Side chains at the interface of a minibinder and a PTS EIIA domain

The starting design is an 81-residue minibinder that rests its second and third helices against a PTS EIIA type-4 domain-containing protein from Bacillales. All structures and binding outcomes here are computed rather than measured.

Target sequence: MYQILVTGHGGFPSGVQSALRYLMGDNPNLSILELSEGMTHEQYEAELTEFLKNHPQVLVFADLTGGAPHQIAARVLLEHHFSPEQFLISGMPLSVVTELTMKFQFQEVSEDDAPAVIQQSIAECKDMIHYLSLAGGV

Starting binder: SARELLAALERTDDPAFASMRRMTKTFLGNEEDRADGGPESRRLLRQAGAPFRPFVRRSLEDAEAAGVDNPEVFGAARRVI

Predicted complex (target, then binder):
């Protein structure tokens, strides 16, 4: 079964985990890795590498594109090539995480289909981002 | 059914239902998979019910608390839960 790894700065990963638990129920196949105070980039990389080594099917969600979690995860995946079914997504809204969690863990996306499923969710994610302007009203 | 819920959701553009609409589409898969209803498709839909039904319940509760009114969506969503 695909594992979900949410990673990022401070409490971002635990916050996403909390939201998914509230919205979708408990998920024993979702893990977090937080880059927080008292953790060096070397310690973070070692933990990430061990996780990916032990989980050949994984979606990694990193909070900020270009941030240390994203860059370290990209380097580890490119250097080690543990499996063709390990994917990295960054800078995504919560809707992408909920959607891909359901697809990959509960609808069992094949290796051949996985890139297209991810790319479709990304292509449509801006349609899930709305804003409200009061410029037209009192 | 989820198909009834999607049909109701697709008849409205109300942003209050954006997440429920997207997740219901994701639950049913692409249009061809939804139409087939083959044994593998039914197995995967049974598995996906575990995360899907709580999502619909929470979305419905949020819409009700916000005062959103759509009897067709609410009726179909309650039958899914």
């Amino acid at each position: 079964m695909y594992q979900i790894l949410v990673t990022g700065h401070g409490g971002f990963p635990s916050g996403v985990q909390s939201a998914l638990r509230y919205l979708m129920g408990d998920n024993p196949n979702l893990s977090i890795l937080e880059l927080s105070e008292g953790m060096t980039h070397e310690q973070y990389e070692a933990e990430l590498t061990e996780f990916l080594k032990n989980h050949p099917q994984v979606l990694v969600f990193a909070d900020l594109t270009g941030g240390a979690p994203h860059q370290i995860a990209a380097r580890v995946l490119l250097e080690h090539h543990f499996s063709p079914e390990q994917f990295l997504i960054s800078g995504m809204p919560l809707s992408v995480v909920t959607e891909l969690t359901m697809k990959f863990q509960f609808q069992e996306v094949s290796e051949d289909d996985a890139p297209a499923v991810i790319q479709q969710s990304i292509a449509e994610c801006k349609d899930m981002i709305h804003y409200l302007s009061l410029a037209g009203g009192v | 059914s989820a198909r009834e819920l999607l049909a109701a959701l697709e008849r409205t553009d109300d942003p209050a239902f954006a997440s429920m609409r997207r997740m219901t589409k994701t639950f049913l898969g692409n249009e061809e998979d939804r139409a087939d209803g083959g044994p593998e498709s039914r197995r995967l839909l049974r598995q996906a019910g575990a995360p899907f039904r709580p999502f619909v319940r929470r979305s419905l509760e949020d819409a009700e608390a916000a005062g959103v009114d759509n009897p067709e969506v609410f009726g179909a969503a309650r039958r899914v839960i």

On the binder's second helix, Arg22 forms salt bridges with target Glu99 and Glu124, while Met23, Thr26 and Phe27 gather around target Met102. The third helix lies along target Tyr22, Leu23, Met24 and Phe106 and reaches the loop bearing Gln107 and Glu108. Every mutation is made in the binder, on the running best, which is initially the starting design.

The first design puts histidine in place of Met23 and tryptophan in place of Gln47. The methionine lies against target Met24, Thr98, Glu99 and Met102, while the glutamine grazes target Phe106 and Glu108. Predicted binding is reduced. No reliable pose emerges, and either a polar ring at a largely greasy site or the tryptophan's bulk could be responsible.

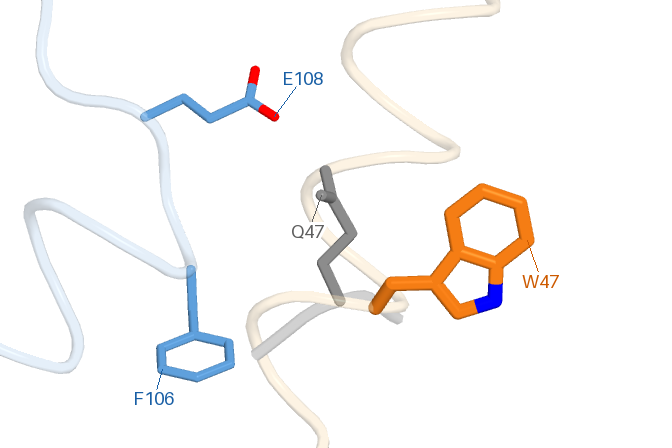
Tryptophan (orange) in place of Gln47 (gray), overlaid on the earlier pose, with target Phe106 and Glu108 (blue). Here and below, any dashes link polar atoms that lie close in one sampled model; the text counts only contacts that most of the models share.

Next comes asparagine in place of Leu44, a third-helix residue that leans on target Gln107 and Glu108. Predicted binding is essentially unchanged, and leucine stays. The asparagine hydrogen-bonds to the backbone of target Gln107 but loses Glu108, perhaps an even trade.

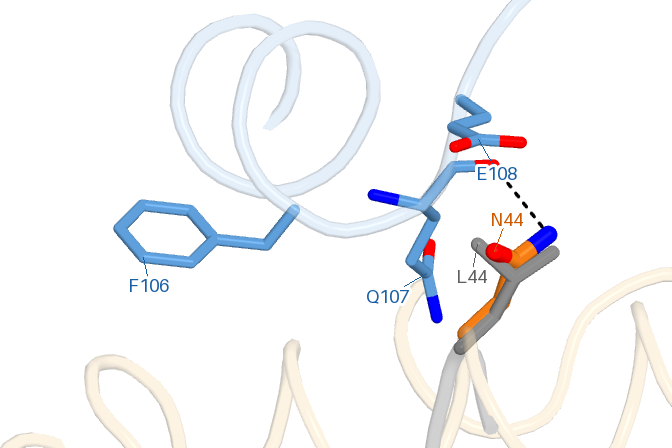
Asparagine in place of Leu44, with target Phe106, Gln107 and Glu108.

Tyrosine in place of Ser19 accompanies histidine in place of Thr26. The serine only brushes target Met128, whereas the threonine fits against target Glu99, Met102 and Lys103, its backbone bonding to Gln107. This design scores below the running best. Its placement is uncertain, though either larger side chain might crowd the second helix against the target.

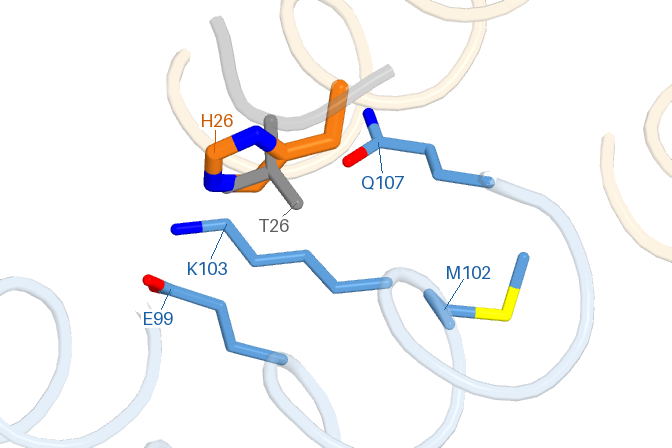
Histidine in place of Thr26, with target Glu99, Met102, Lys103 and Gln107.

Another design has lysine in place of Thr26 and methionine in place of Arg58, which rests on target Tyr22 and Leu23 from the third helix. Predicted binding is reduced, with no dependable pose. The lysine may repel target Lys103, but its effect cannot be separated from the loss of arginine.

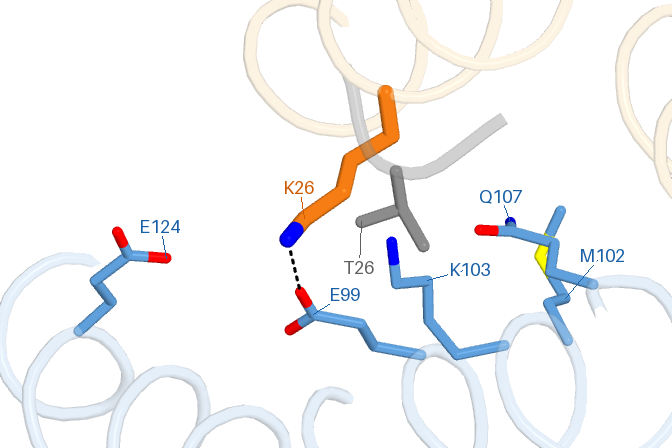
Lysine in place of Thr26, with target Glu99, Met102, Lys103, Gln107 and Glu124.

Leucine in place of Arg58 is paired with glycine in place of Ala50, which skims target Met24 and Phe106. The pair scores below the running best. There is no trustworthy structure to inspect; glycine may loosen the helix, and leucine lacks arginine's reach and polar tip.

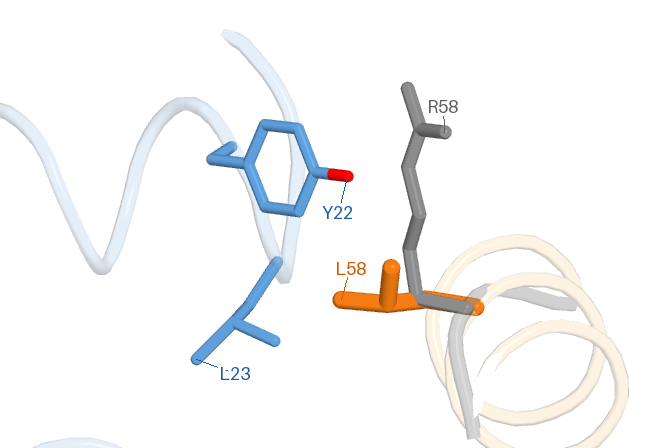
Leucine in place of Arg58, overlaid on the earlier pose, with target Tyr22 and Leu23.

Now consider alanine in place of Pro51, which nestles among target Met24, Met102 and Phe106. The design scores about level with the running best and is not kept. Alanine retains only target Phe106, and some second-helix contacts also disappear. Its greater comfort in a helix may offset the lost packing.

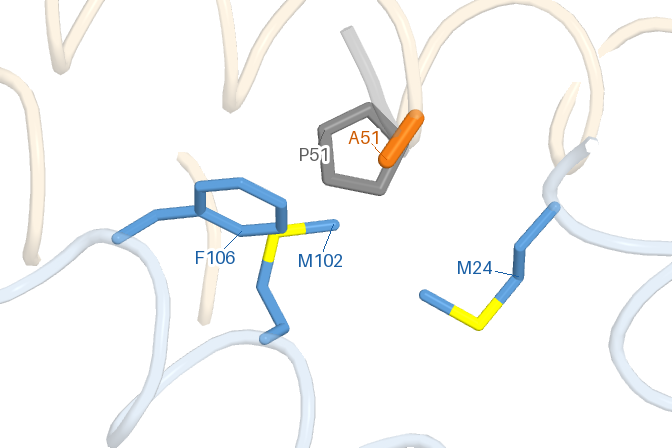
Alanine in place of Pro51, with target Met24, Met102 and Phe106.

Tyrosine in place of Arg58, beside target Tyr22 and Leu23, is the only mutation in the next design. Predicted binding is reduced, and the pose becomes unreliable. The cost this time belongs to position 58, suggesting that a rigid ring substitutes poorly for a long, flexible, charged side chain.

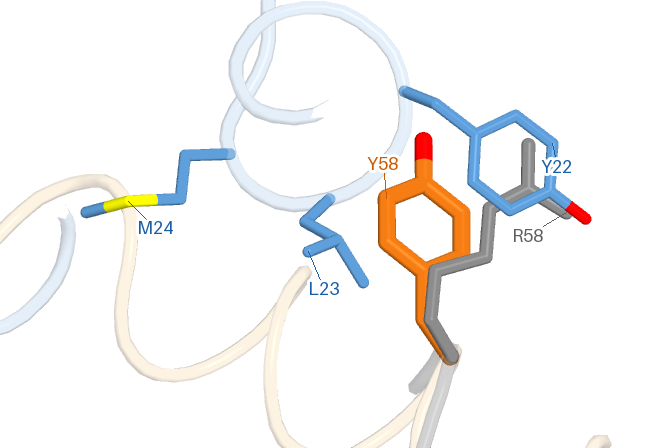
Tyrosine in place of Arg58, overlaid on the earlier pose, with target Tyr22, Leu23 and Met24.

On the second helix, isoleucine goes in place of Asn30, which has no lasting contact with the target. This design scores far above the running best and replaces it. Isoleucine settles against target Met102, Phe106 and Gln107, probably covering a hydrophobic surface that asparagine leaves unused. Binder Asp33 and Arg34 also gain hydrogen bonds, to target Gln107 and the Phe106 backbone respectively, although binder Met23 and Thr26 give up some packing.

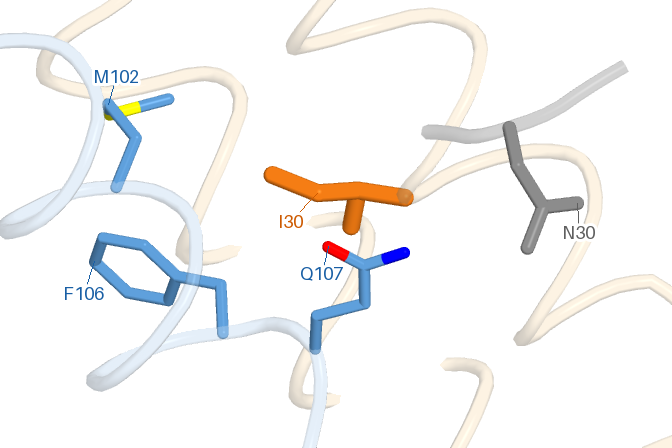
Isoleucine in place of Asn30, the old binder overlaid on the new pose, with target Met102, Phe106 and Gln107.

With Ile30 carried forward, the next mutation is isoleucine in place of Gln47, which now lies against target Phe106. Predicted binding is greatly reduced. Isoleucine touches the same ring, so the contacts do not explain the drop.

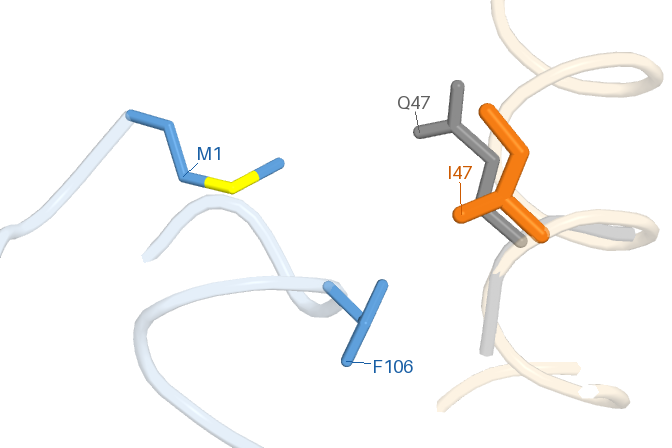
Isoleucine in place of Gln47, with target Met1 and Phe106.

Asparagine in place of Arg22 comes with tyrosine in place of Arg34, both on the second helix. The first arginine pairs with target Glu99 and Glu124, the second with target Glu108. The design scores below the running best. Asparagine hydrogen-bonds to target Glu99, and tyrosine to the target backbone at Phe106 and Glu108, but these neutral bonds seem not to repay the lost salt bridges.

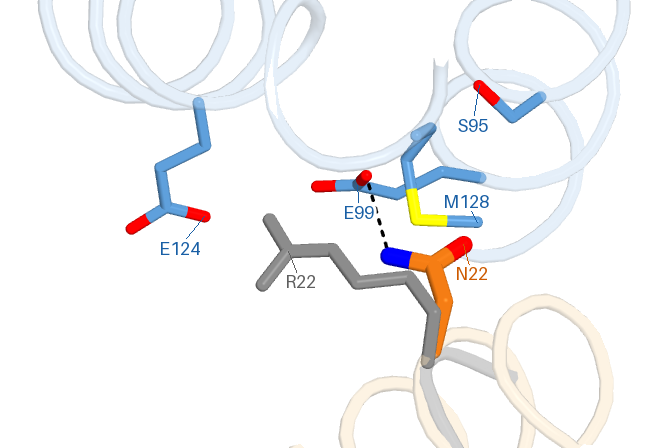
Asparagine in place of Arg22, with target Ser95, Glu99, Glu124 and Met128.

The following design combines glutamate in place of Arg22 with isoleucine in place of Pro15, which scarcely reaches target His130. It scores far below the running best and has no convincing pose. A negative charge facing target Glu99 and Glu124 is a plausible cause, though that mutation is not tested alone.

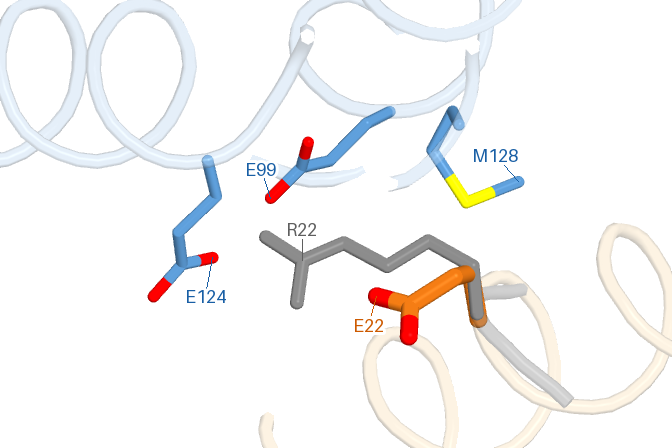
Glutamate in place of Arg22, with target Glu99, Glu124 and Met128.

Serine in place of Arg22 is then joined by methionine in place of Arg58, which in the running best hydrogen-bonds to the backbone of target Tyr22. Predicted binding is sharply reduced. The binder cannot be placed with confidence, possibly because both helices lose a polar anchor at once.

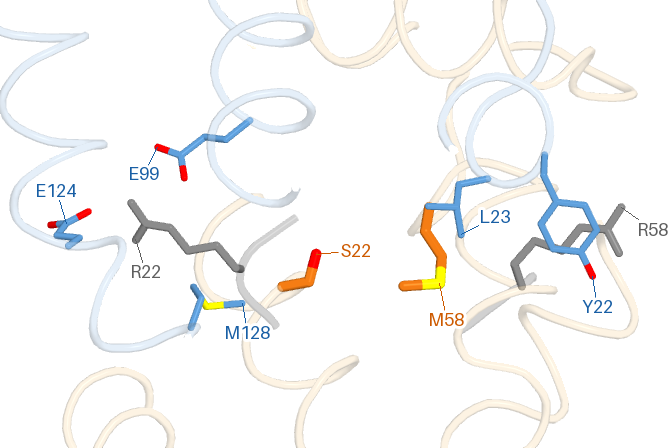
Serine in place of Arg22 and methionine in place of Arg58, overlaid on the earlier pose, with target Tyr22, Leu23, Glu99, Glu124 and Met128.

On the third helix, glutamate in place of Gln47 accompanies methionine in place of Pro51. Both old residues touch target Phe106, and the proline also meets target Met24 and Met102. Predicted binding is improved, and both mutations enter the running best. Those contacts persist, the methionine extends to target Asn27, and binder Asp33 bonds to the backbone of target Glu108, while binder Phe55 loses its packing against target Leu23. A longer, flexible side chain may fill this site better, but the glutamate could also contribute.

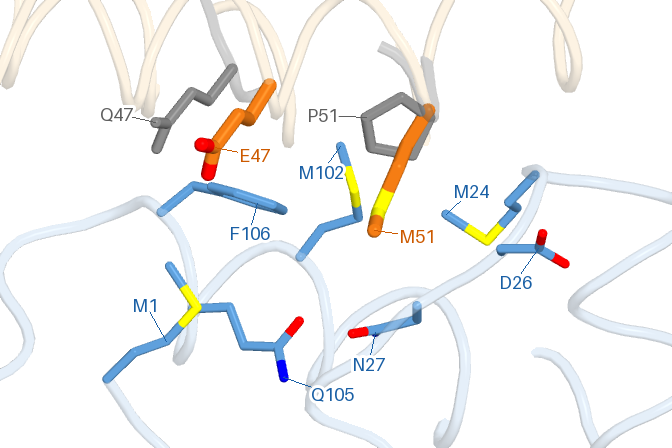
Methionine in place of Pro51 and glutamate in place of Gln47, with target residues including Met24, Asn27, Met102 and Phe106.

Next is asparagine in place of Arg34, which bonds to the backbone of target Phe106 and pairs with target Glu108. The result scores below the running best. The bond to Phe106 survives, but both this position and binder Asp33 let go of Glu108, which suggests that arginine's charge and length matter.

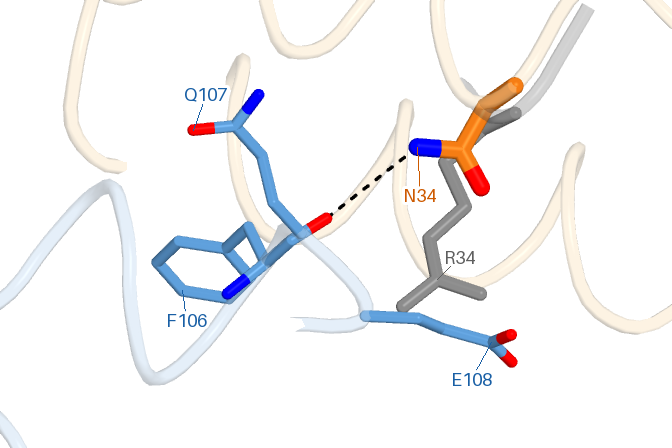
Asparagine in place of Arg34, with target Phe106, Gln107 and Glu108.

Serine in place of Met23 alters a residue now seated against target Thr98 and Met102. Predicted binding is reduced by a wide margin, and no credible pose remains. A small polar side chain probably leaves a gap where methionine supplies hydrophobic packing.

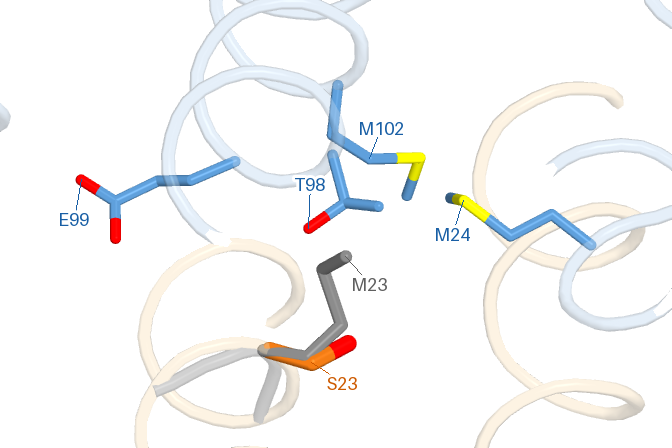
Serine in place of Met23, overlaid on the earlier pose, with target Met24, Thr98, Glu99 and Met102.

Another design puts asparagine in place of Pro54, a third-helix neighbour of target Met24. It scores above the running best and takes over. Asparagine touches target Leu23 and Met24 and hydrogen-bonds to the target backbone at Tyr22 and Leu23, while binder Phe55 regains its packing there. The gain plausibly comes from an amide that can donate hydrogen bonds, as proline cannot.

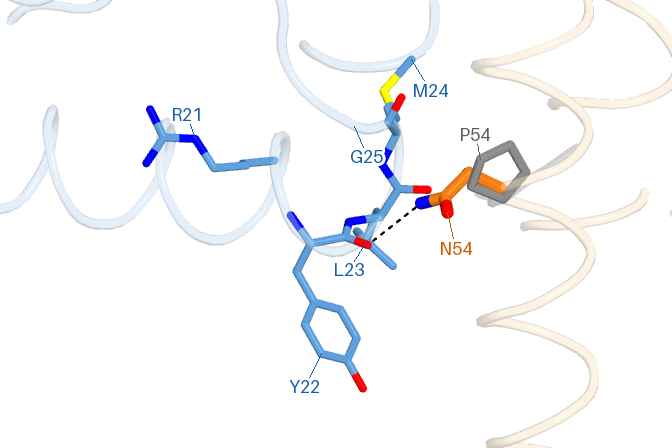
Asparagine in place of Pro54, with target Arg21, Tyr22, Leu23, Met24 and Gly25.

Leucine in place of Ile30 changes the side chain lying against target Met102, Phe106 and Gln107. Predicted binding is reduced, so isoleucine stays. Leucine meets the same residues, leaving the difference unexplained by contacts; the position of the branch may affect the fit.

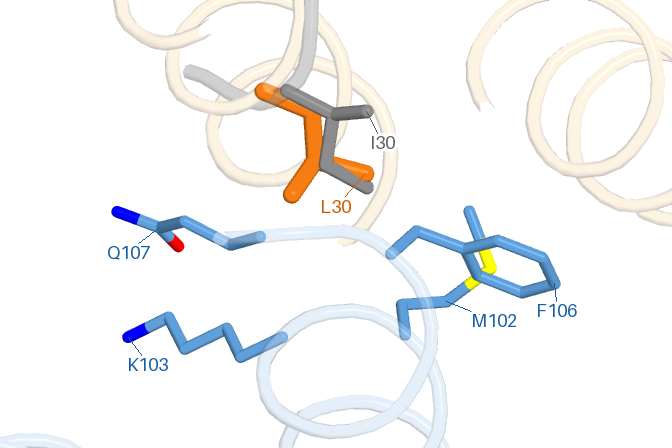
Leucine in place of Ile30, with target Met102, Lys103, Phe106 and Gln107.

The best design overall carries Ile30, Glu47, Met51 and Asn54. It scores far above the starting design, and its interface is predicted with confidence.

Best binder: SARELLAALERTDDPAFASMRRMTKTFLGIEEDRADGGPESRRLLREAGAMFRNFVRRSLEDAEAAGVDNPEVFGAARRVI

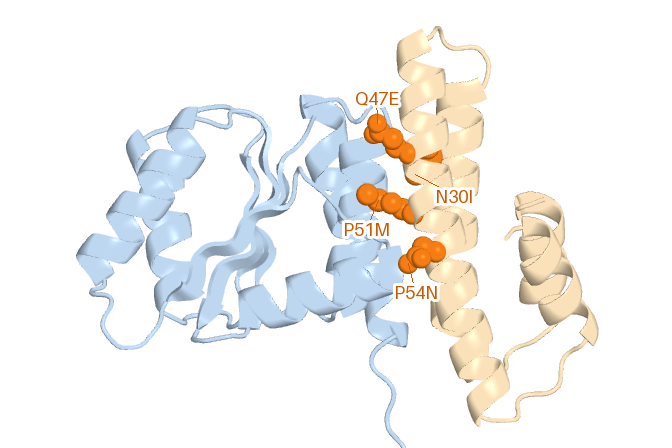
The whole final complex, with the target pale blue, the binder pale orange and side chains that differ from the start as orange spheres.

The predictions favor a hydrophobic centre over target Met24, Met102 and Phe106, supplied by binder Met23, Ile30 and Met51, the last tested only together with Glu47. Around that centre they favor binder arginines at 22 and 34, facing the target's glutamates, and hydrogen-bond donors, Asn54 and Arg58, along the target backbone at Tyr22 and Leu23. The case for binder Arg22 rests on paired mutations.

They disfavor serine at binder position 23, asparagine at 34 and tyrosine at 58, and, less certainly, larger residues at 26. Hydrophobicity alone is not enough, since leucine at 30 and isoleucine at 47 both reduce predicted binding while touching the same target residues. What the predictions reward is a well-fitted nonpolar centre with charge pairs and bonds to the target backbone at its edges.